# Mutating a minibinder against an SCP2 domain-containing protein

The target was an SCP2 domain-containing protein from Actinomycetes.

Target sequence: MKYASQEWLSRQTALQQTFAVRPGATARVQYRLTNAPGGGEIRYYADVRDGRAVEQQLGDDPAADGTMTASFGDSVAILRGELPPTTAFMEGRIKLAGDVAKLGKLMPLTQTAEYKRHLTQLCEETDFS

Starting binder sequence: GEKVYVFFPGGGRLKLSLDEALEYARKHGASEEVRRRVELLKRIVEERRKHRKDFEEEEEDDQ

All structures and outcomes were computed rather than measured, so every effect on binding is a prediction.

1. The binder mutations R13->P and L41->Y together ranked lower than the starting design, which remained the reference. R13, on the second strand, had hydrogen-bonded to the backbone of target T110 and lain against target K116 and L119. L41, on the second helix, had only grazed target F89. The mutant could not be placed reliably on the target. Proline may have disturbed the strand, or tyrosine may have been too bulky, but the two effects could not be separated.

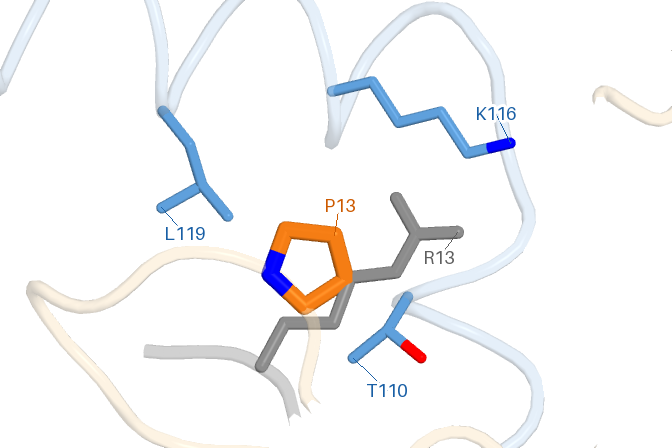
R13->P is shown with target T110, K116 and L119, with the old side chain in gray, the new one in orange and the target's residues in blue. Each close-up shows one of several predicted models, with close polar atoms joined by dashes; a bond that most other predictions lack is treated as absent in the text.

2. R48->L with H51->Q left the ranking essentially unchanged, and neither was kept. On the binder's second helix, leucine gave up the hydrogen bond from R48 to target Q111 and instead met the nonpolar target residues M107 and P108. In the following loop, glutamine rested against target K105 as histidine had. Binder E60 also lost its salt bridge to target K116. The new hydrophobic contact may have roughly offset the polar losses.

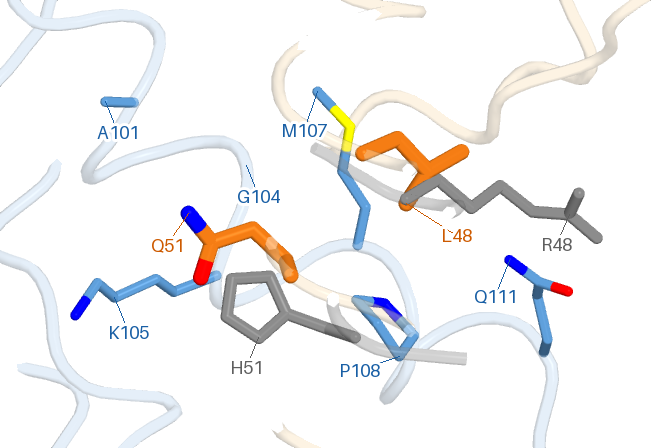
R48->L and H51->Q are shown with target K105, M107, P108 and Q111.

3. R37->Y brought a large predicted loss and was dropped. From the binder's second helix, R37 had lain across target F89 and M90 and hydrogen-bonded to the backbone of the latter. The tyrosine mutant had no dependable bound model. Arginine combines a flexible hydrocarbon stem with a charged tip that donates hydrogen bonds, and a rigid aromatic ring probably could not fill both roles here.

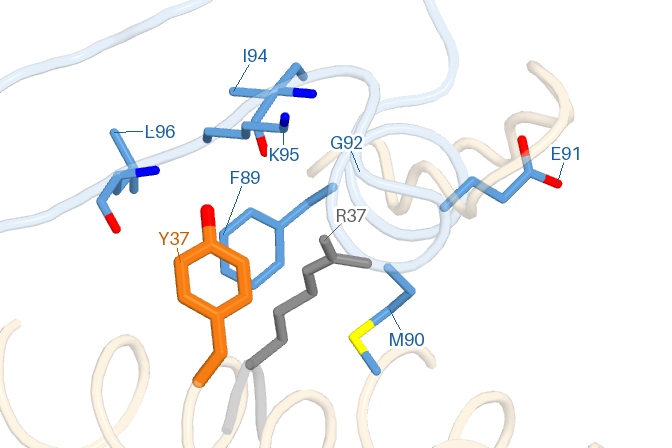
R37->Y is overlaid on the reference pose, near target F89, M90, G92 and I94.

4. With A21->M and D62->N, the design ranked lower, so the reference stood. A21, on the binder's first helix, had touched target M90, while D62 in the tail had formed a salt bridge with target K116. The mutant's placement was uncertain. Methionine may have crowded a spot suited to alanine, and asparagine removed the charge needed for the salt bridge, so either could have been responsible.

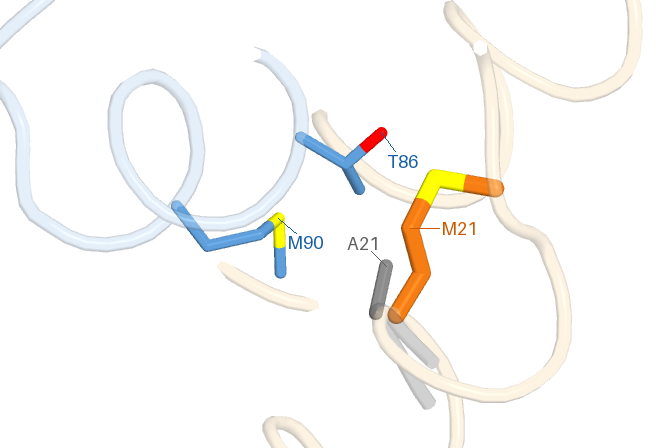
A21->M appears beside target T86 and M90.

5. Pairing R13->D with V34->W gave a predicted loss, and both were set aside. Binder R13 had sat close to target K116, another positive residue, so aspartate might have seemed a better match. However, its short side chain could hardly replace arginine's hydrogen bond to the backbone of target T110 or its reach to target L119. Binder V34, on the second helix, had just brushed target M90, and tryptophan added considerable bulk there. With two changes and no trustworthy pose, the cause stayed open.

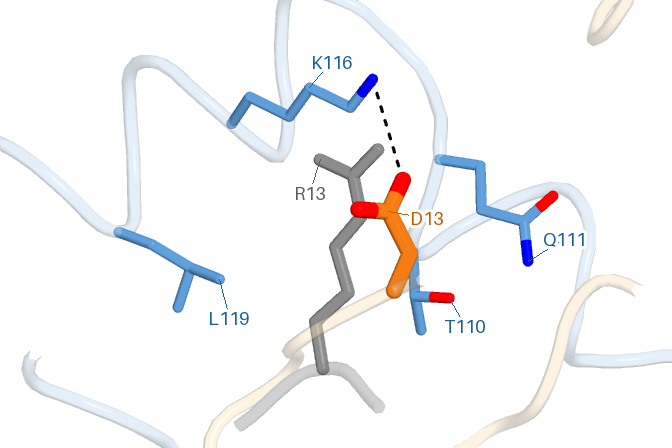
R13->D is drawn with target T110, Q111, K116 and L119.

6. V6->L and I44->L produced a large predicted gain, and this mutant became the reference. On the binder's second helix, I44 had contacted target M107, whereas L44 settled against target L96 and V100. Position 6, on the first strand, made only marginal contact before and after. Its neighbors gained more: binder V4 met target M107, and binder Y5 formed a backbone hydrogen bond to target T110. Binder R37 lost its hydrogen bond to target M90. Leucine branches farther from the backbone than valine or isoleucine, which may have let the helix and strand sit better on this hydrophobic surface. Neither mutation could be credited alone.

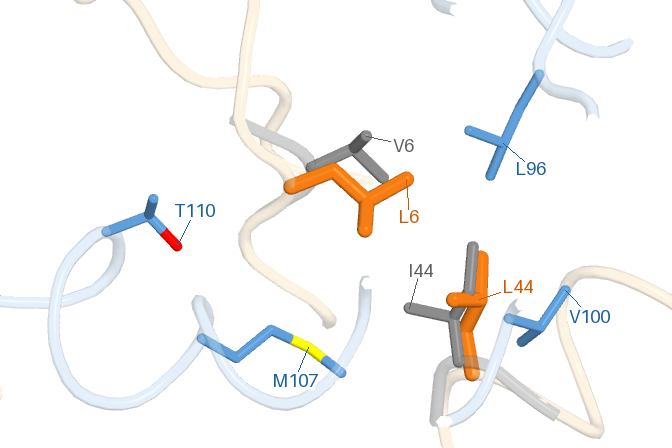
V6->L and I44->L are shown among target L96, V100, M107 and T110.

7. L14->I ranked about level with the new reference and was not carried forward. On the binder's second strand, leucine had touched target M68, I78 and I94. Isoleucine kept the last of these and exchanged the others for target P85, while binder Y5 and R13 stopped packing against target T110. In this background, the nonpolar patch appeared to accept either shape.

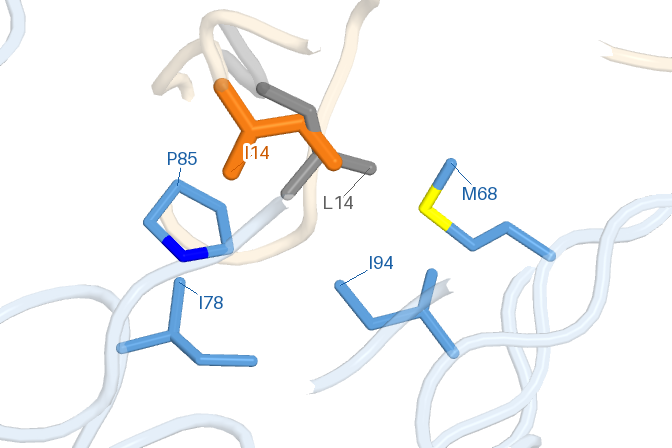
L14->I is shown with target M68, I78, P85 and I94.

8. F7->P ranked far higher and became the reference, with L6 and L44 retained. On the binder's first strand, phenylalanine had reached target V29, Y31, M68, L96, L103 and L106, and proline kept only the last. Binder L14, L16 and R43 also lost contact with target I78, P85 and V100, respectively. These losses did not explain the gain. One possibility is that proline, whose ring restricts the backbone, favored a shape that seated the neighboring turn well.

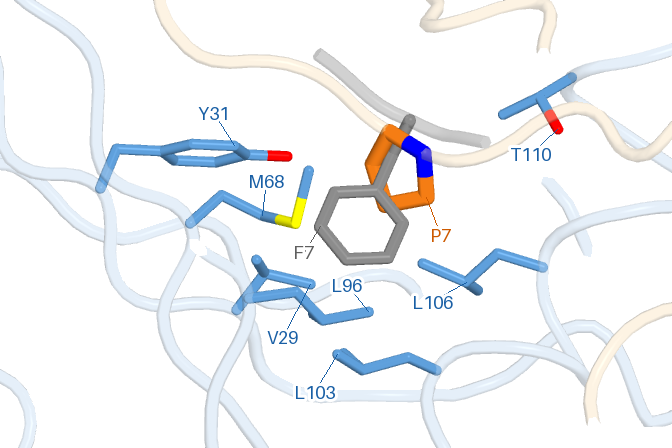
F7->P is drawn with target V29, Y31, M68, L96, L103 and L106.

9. P7->R led to a large predicted loss, so proline stayed. Binder P7 had rested against target L106, and with arginine no convincing bound arrangement emerged. Both earlier residues at this position had faced largely hydrophobic target side chains. Arginine probably fared badly because it brought a charge into those surroundings while also releasing proline's hold on the backbone.

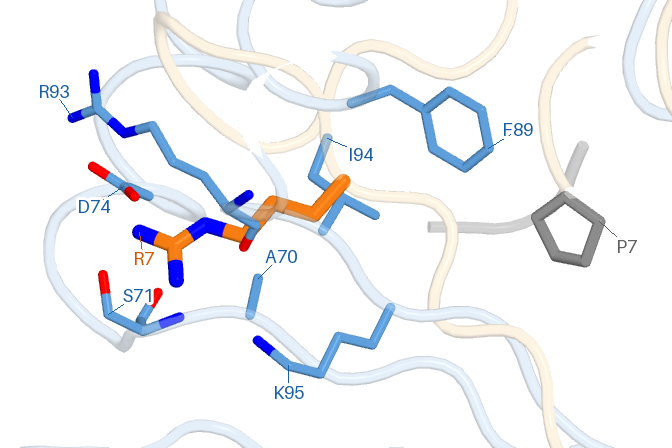
P7->R is superimposed on the reference pose, with target A70, D74, F89 and I94.

10. The L40->D mutant ranked lower and was discarded. From the binder's second helix, leucine had bridged target F89, L96 and V100, of which aspartate reached only the valine. New contacts elsewhere, including a hydrogen bond from binder R13 to the backbone of target T112, did not make up the difference. A short, charged side chain likely covered this hydrophobic patch poorly and was costly to remove from water.

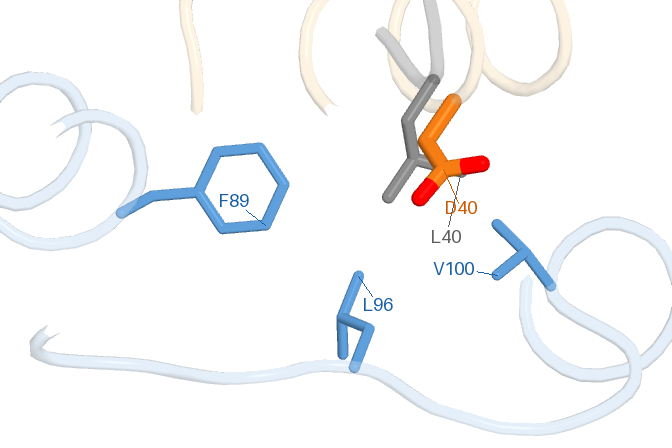
L40->D appears with target F89, L96 and V100.

11. K15->I resulted in a predicted loss and was not kept. Both side chains, on the binder's second strand, only skimmed target P85 and T86. Nearby, binder F8 traded target I94 for target M68, and binder L14 and L16 picked up target I78 and P85, respectively. The contacts offered no clear reason for the result, although a position at the margin of an interface may simply suit a polar residue better.

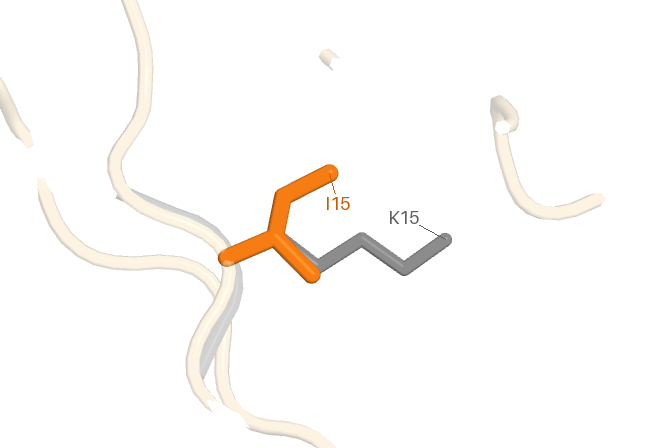
K15->I is shown with no target residue close enough to be drawn.

12. Y24->F combined with R37->E ranked far lower, leaving the reference in place. Y24, on the binder's first helix, had leaned on target M90 and E91. In this reference, binder R37 hydrogen-bonded to the backbones of target F89 and I94 while lying against target F89 and M90. The mutant gave no reliable pose. Glutamate cannot donate hydrogen bonds to backbone carbonyls, which made it a plausible cause, but a contribution from the missing tyrosine hydroxyl could not be excluded.

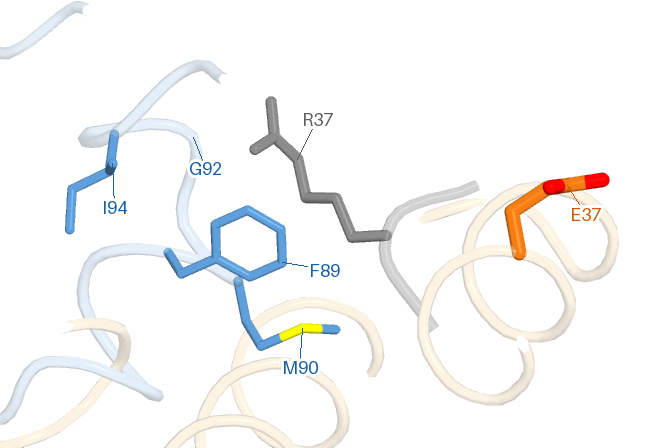
R37->E is laid onto the reference pose beside target F89, M90, G92 and I94.

13. R37->I, made alone, caused a large predicted loss and was rejected. Where this mutant would sit on the target was unclear. Isoleucine could in principle offer nonpolar contact to target F89 and M90, but it had no side-chain donor to replace arginine's hydrogen bonds to target F89 and I94. Together with the tyrosine mutant, this suggested that hydrophobic bulk was not enough at binder position 37.

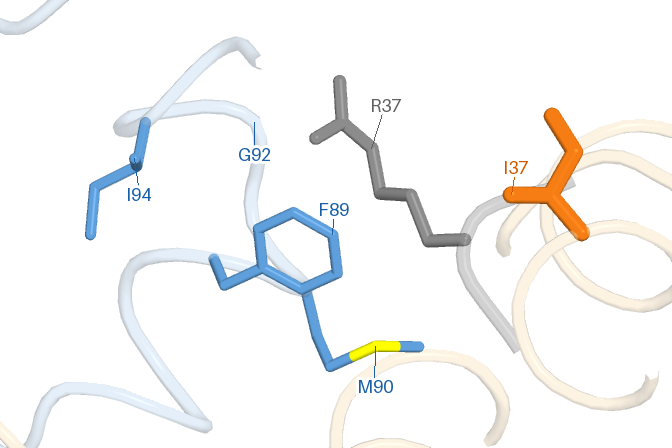
R37->I is overlaid on the reference pose with target F89, M90, G92 and I94.

14. F55->M ranked lower, and phenylalanine was retained. In the binder's tail, the aromatic ring had covered target M107, P108 and Q111, whereas methionine made only glancing contact with the glutamine. Binder H51 gained contact with target P108, and binder F8 shifted from target I94 to target M68. A broad, flat ring seemed to cover this stretch of target helix better than a narrow, flexible chain.

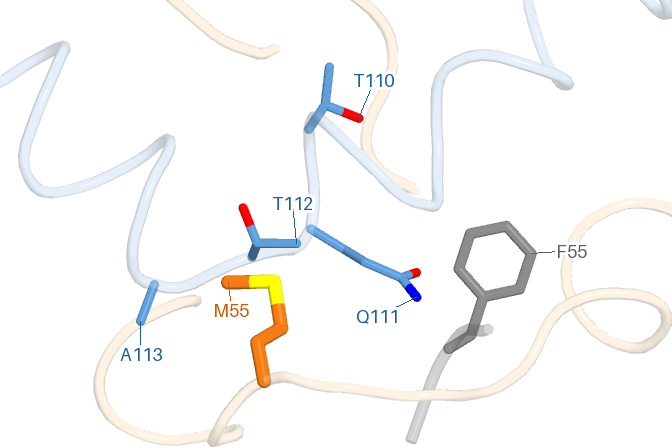
F55->M is shown with the reference binder laid onto the mutant's pose, near target T110, Q111, T112 and A113.

15. For R37->K, the outcome was a predicted loss, and arginine stayed. Lysine still lay against target F89 and M90 and hydrogen-bonded to both backbones, but the bond to target I94 was gone. Binder L40 also lost touch with target F89. The drop was milder than with tyrosine or isoleucine, suggesting that a long, positive donor preserved part of the interaction. Arginine's wider tip probably spanned the target backbone better.

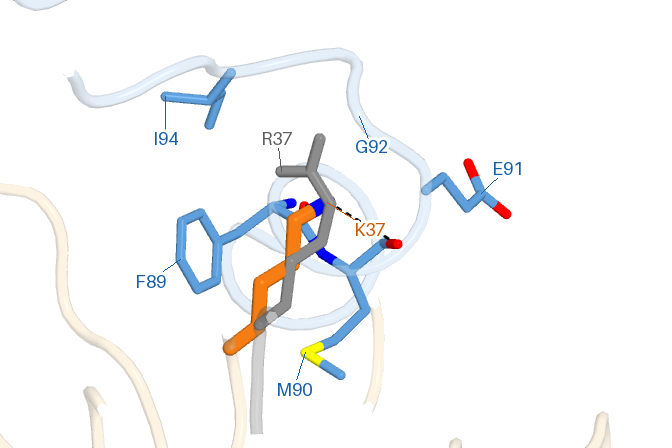
R37->K is drawn with target F89, M90, E91, G92 and I94.

16. L14->I, now made in the binder carrying P7, ranked lower and was not adopted. Both side chains contacted target P85 and I94, and binder L16 and R43 even regained target P85 and V100, respectively. The contacts therefore left the loss unexplained. Since the same mutation had been neutral earlier, its effect appeared to depend on the residue at binder position 7.

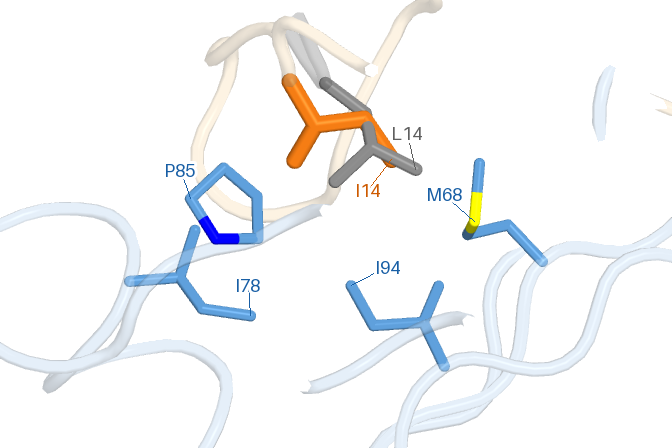
L14->I appears among target M68, I78, P85 and I94.

17. L41->D together with F55->M gave a large predicted loss, and neither was kept. Binder L41 had rested on target F89, and binder F55 on target M107, P108 and Q111. No bound structure could be assigned with confidence. Because F55->M alone had cost less, aspartate probably added to the damage, perhaps by placing a charge against the target's aromatic ring or by weakening the binder's second helix.

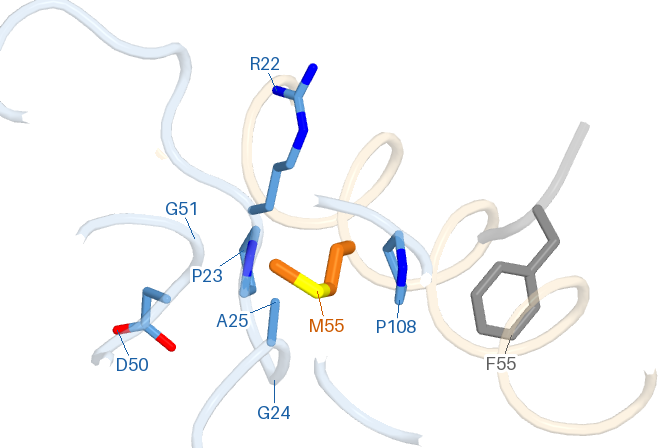
F55->M is shown with the mutant laid onto the reference pose, alongside target R22, P23, D50 and P108.

The best design overall was mutant 8, which carried V6->L, F7->P and I44->L. It ranked far higher than the start, and its interface was predicted with confidence.

Final binder sequence: GEKVYLPFPGGGRLKLSLDEALEYARKHGASEEVRRRVELLKRLVEERRKHRKDFEEEEEDDQ

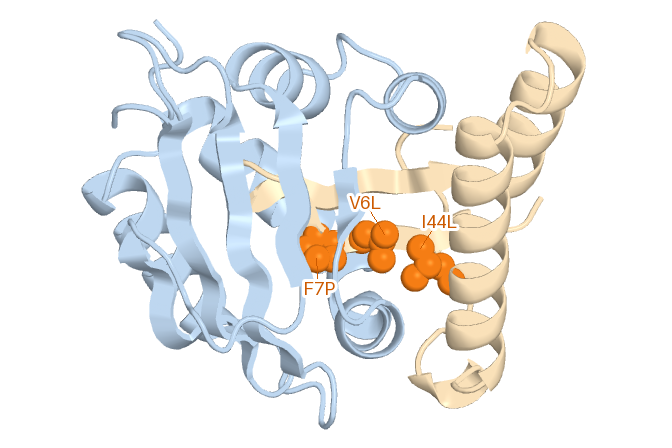
The whole final complex is shown with the target in pale blue, the binder in pale orange and the side chains that differ from the start as orange spheres.

The predictions favored a binder that covered the target's hydrophobic surface while hydrogen-bonding to its backbone. On the binder's second helix, the clearest preference was for arginine at position 37, bonded to target F89 and I94, with lysine only a partial substitute. Leucine at binder position 40 suited target F89, L96 and V100. Leucines at binder positions 6 and 44 were favored as a pair, and support for binder L41 likewise came only from double mutants.

On the binder's strands, the predictions favored proline at position 7, leucine at 14 and lysine over isoleucine at 15. Binder R13, bonded to the backbone of target T110, looked worth keeping, though it was never changed alone. In the final model, binder F8 met target I78, L79 and I94, binder P9 met target Y31, L33 and M68, and the backbone of binder G10 to G12 bonded to target Y44 and Y115. Those binder positions were not tested. In the tail, phenylalanine was preferred to methionine at position 55, against target M107, P108 and Q111.

The predictions argued against putting charges at the binder's hydrophobic contacts, notably positions 7 and 40 and probably 41, and against removing the long, positive donor at position 37. They also cautioned against judging a mutation by how many residues it touched, or assuming that a swap tolerated in one background would be tolerated in the next.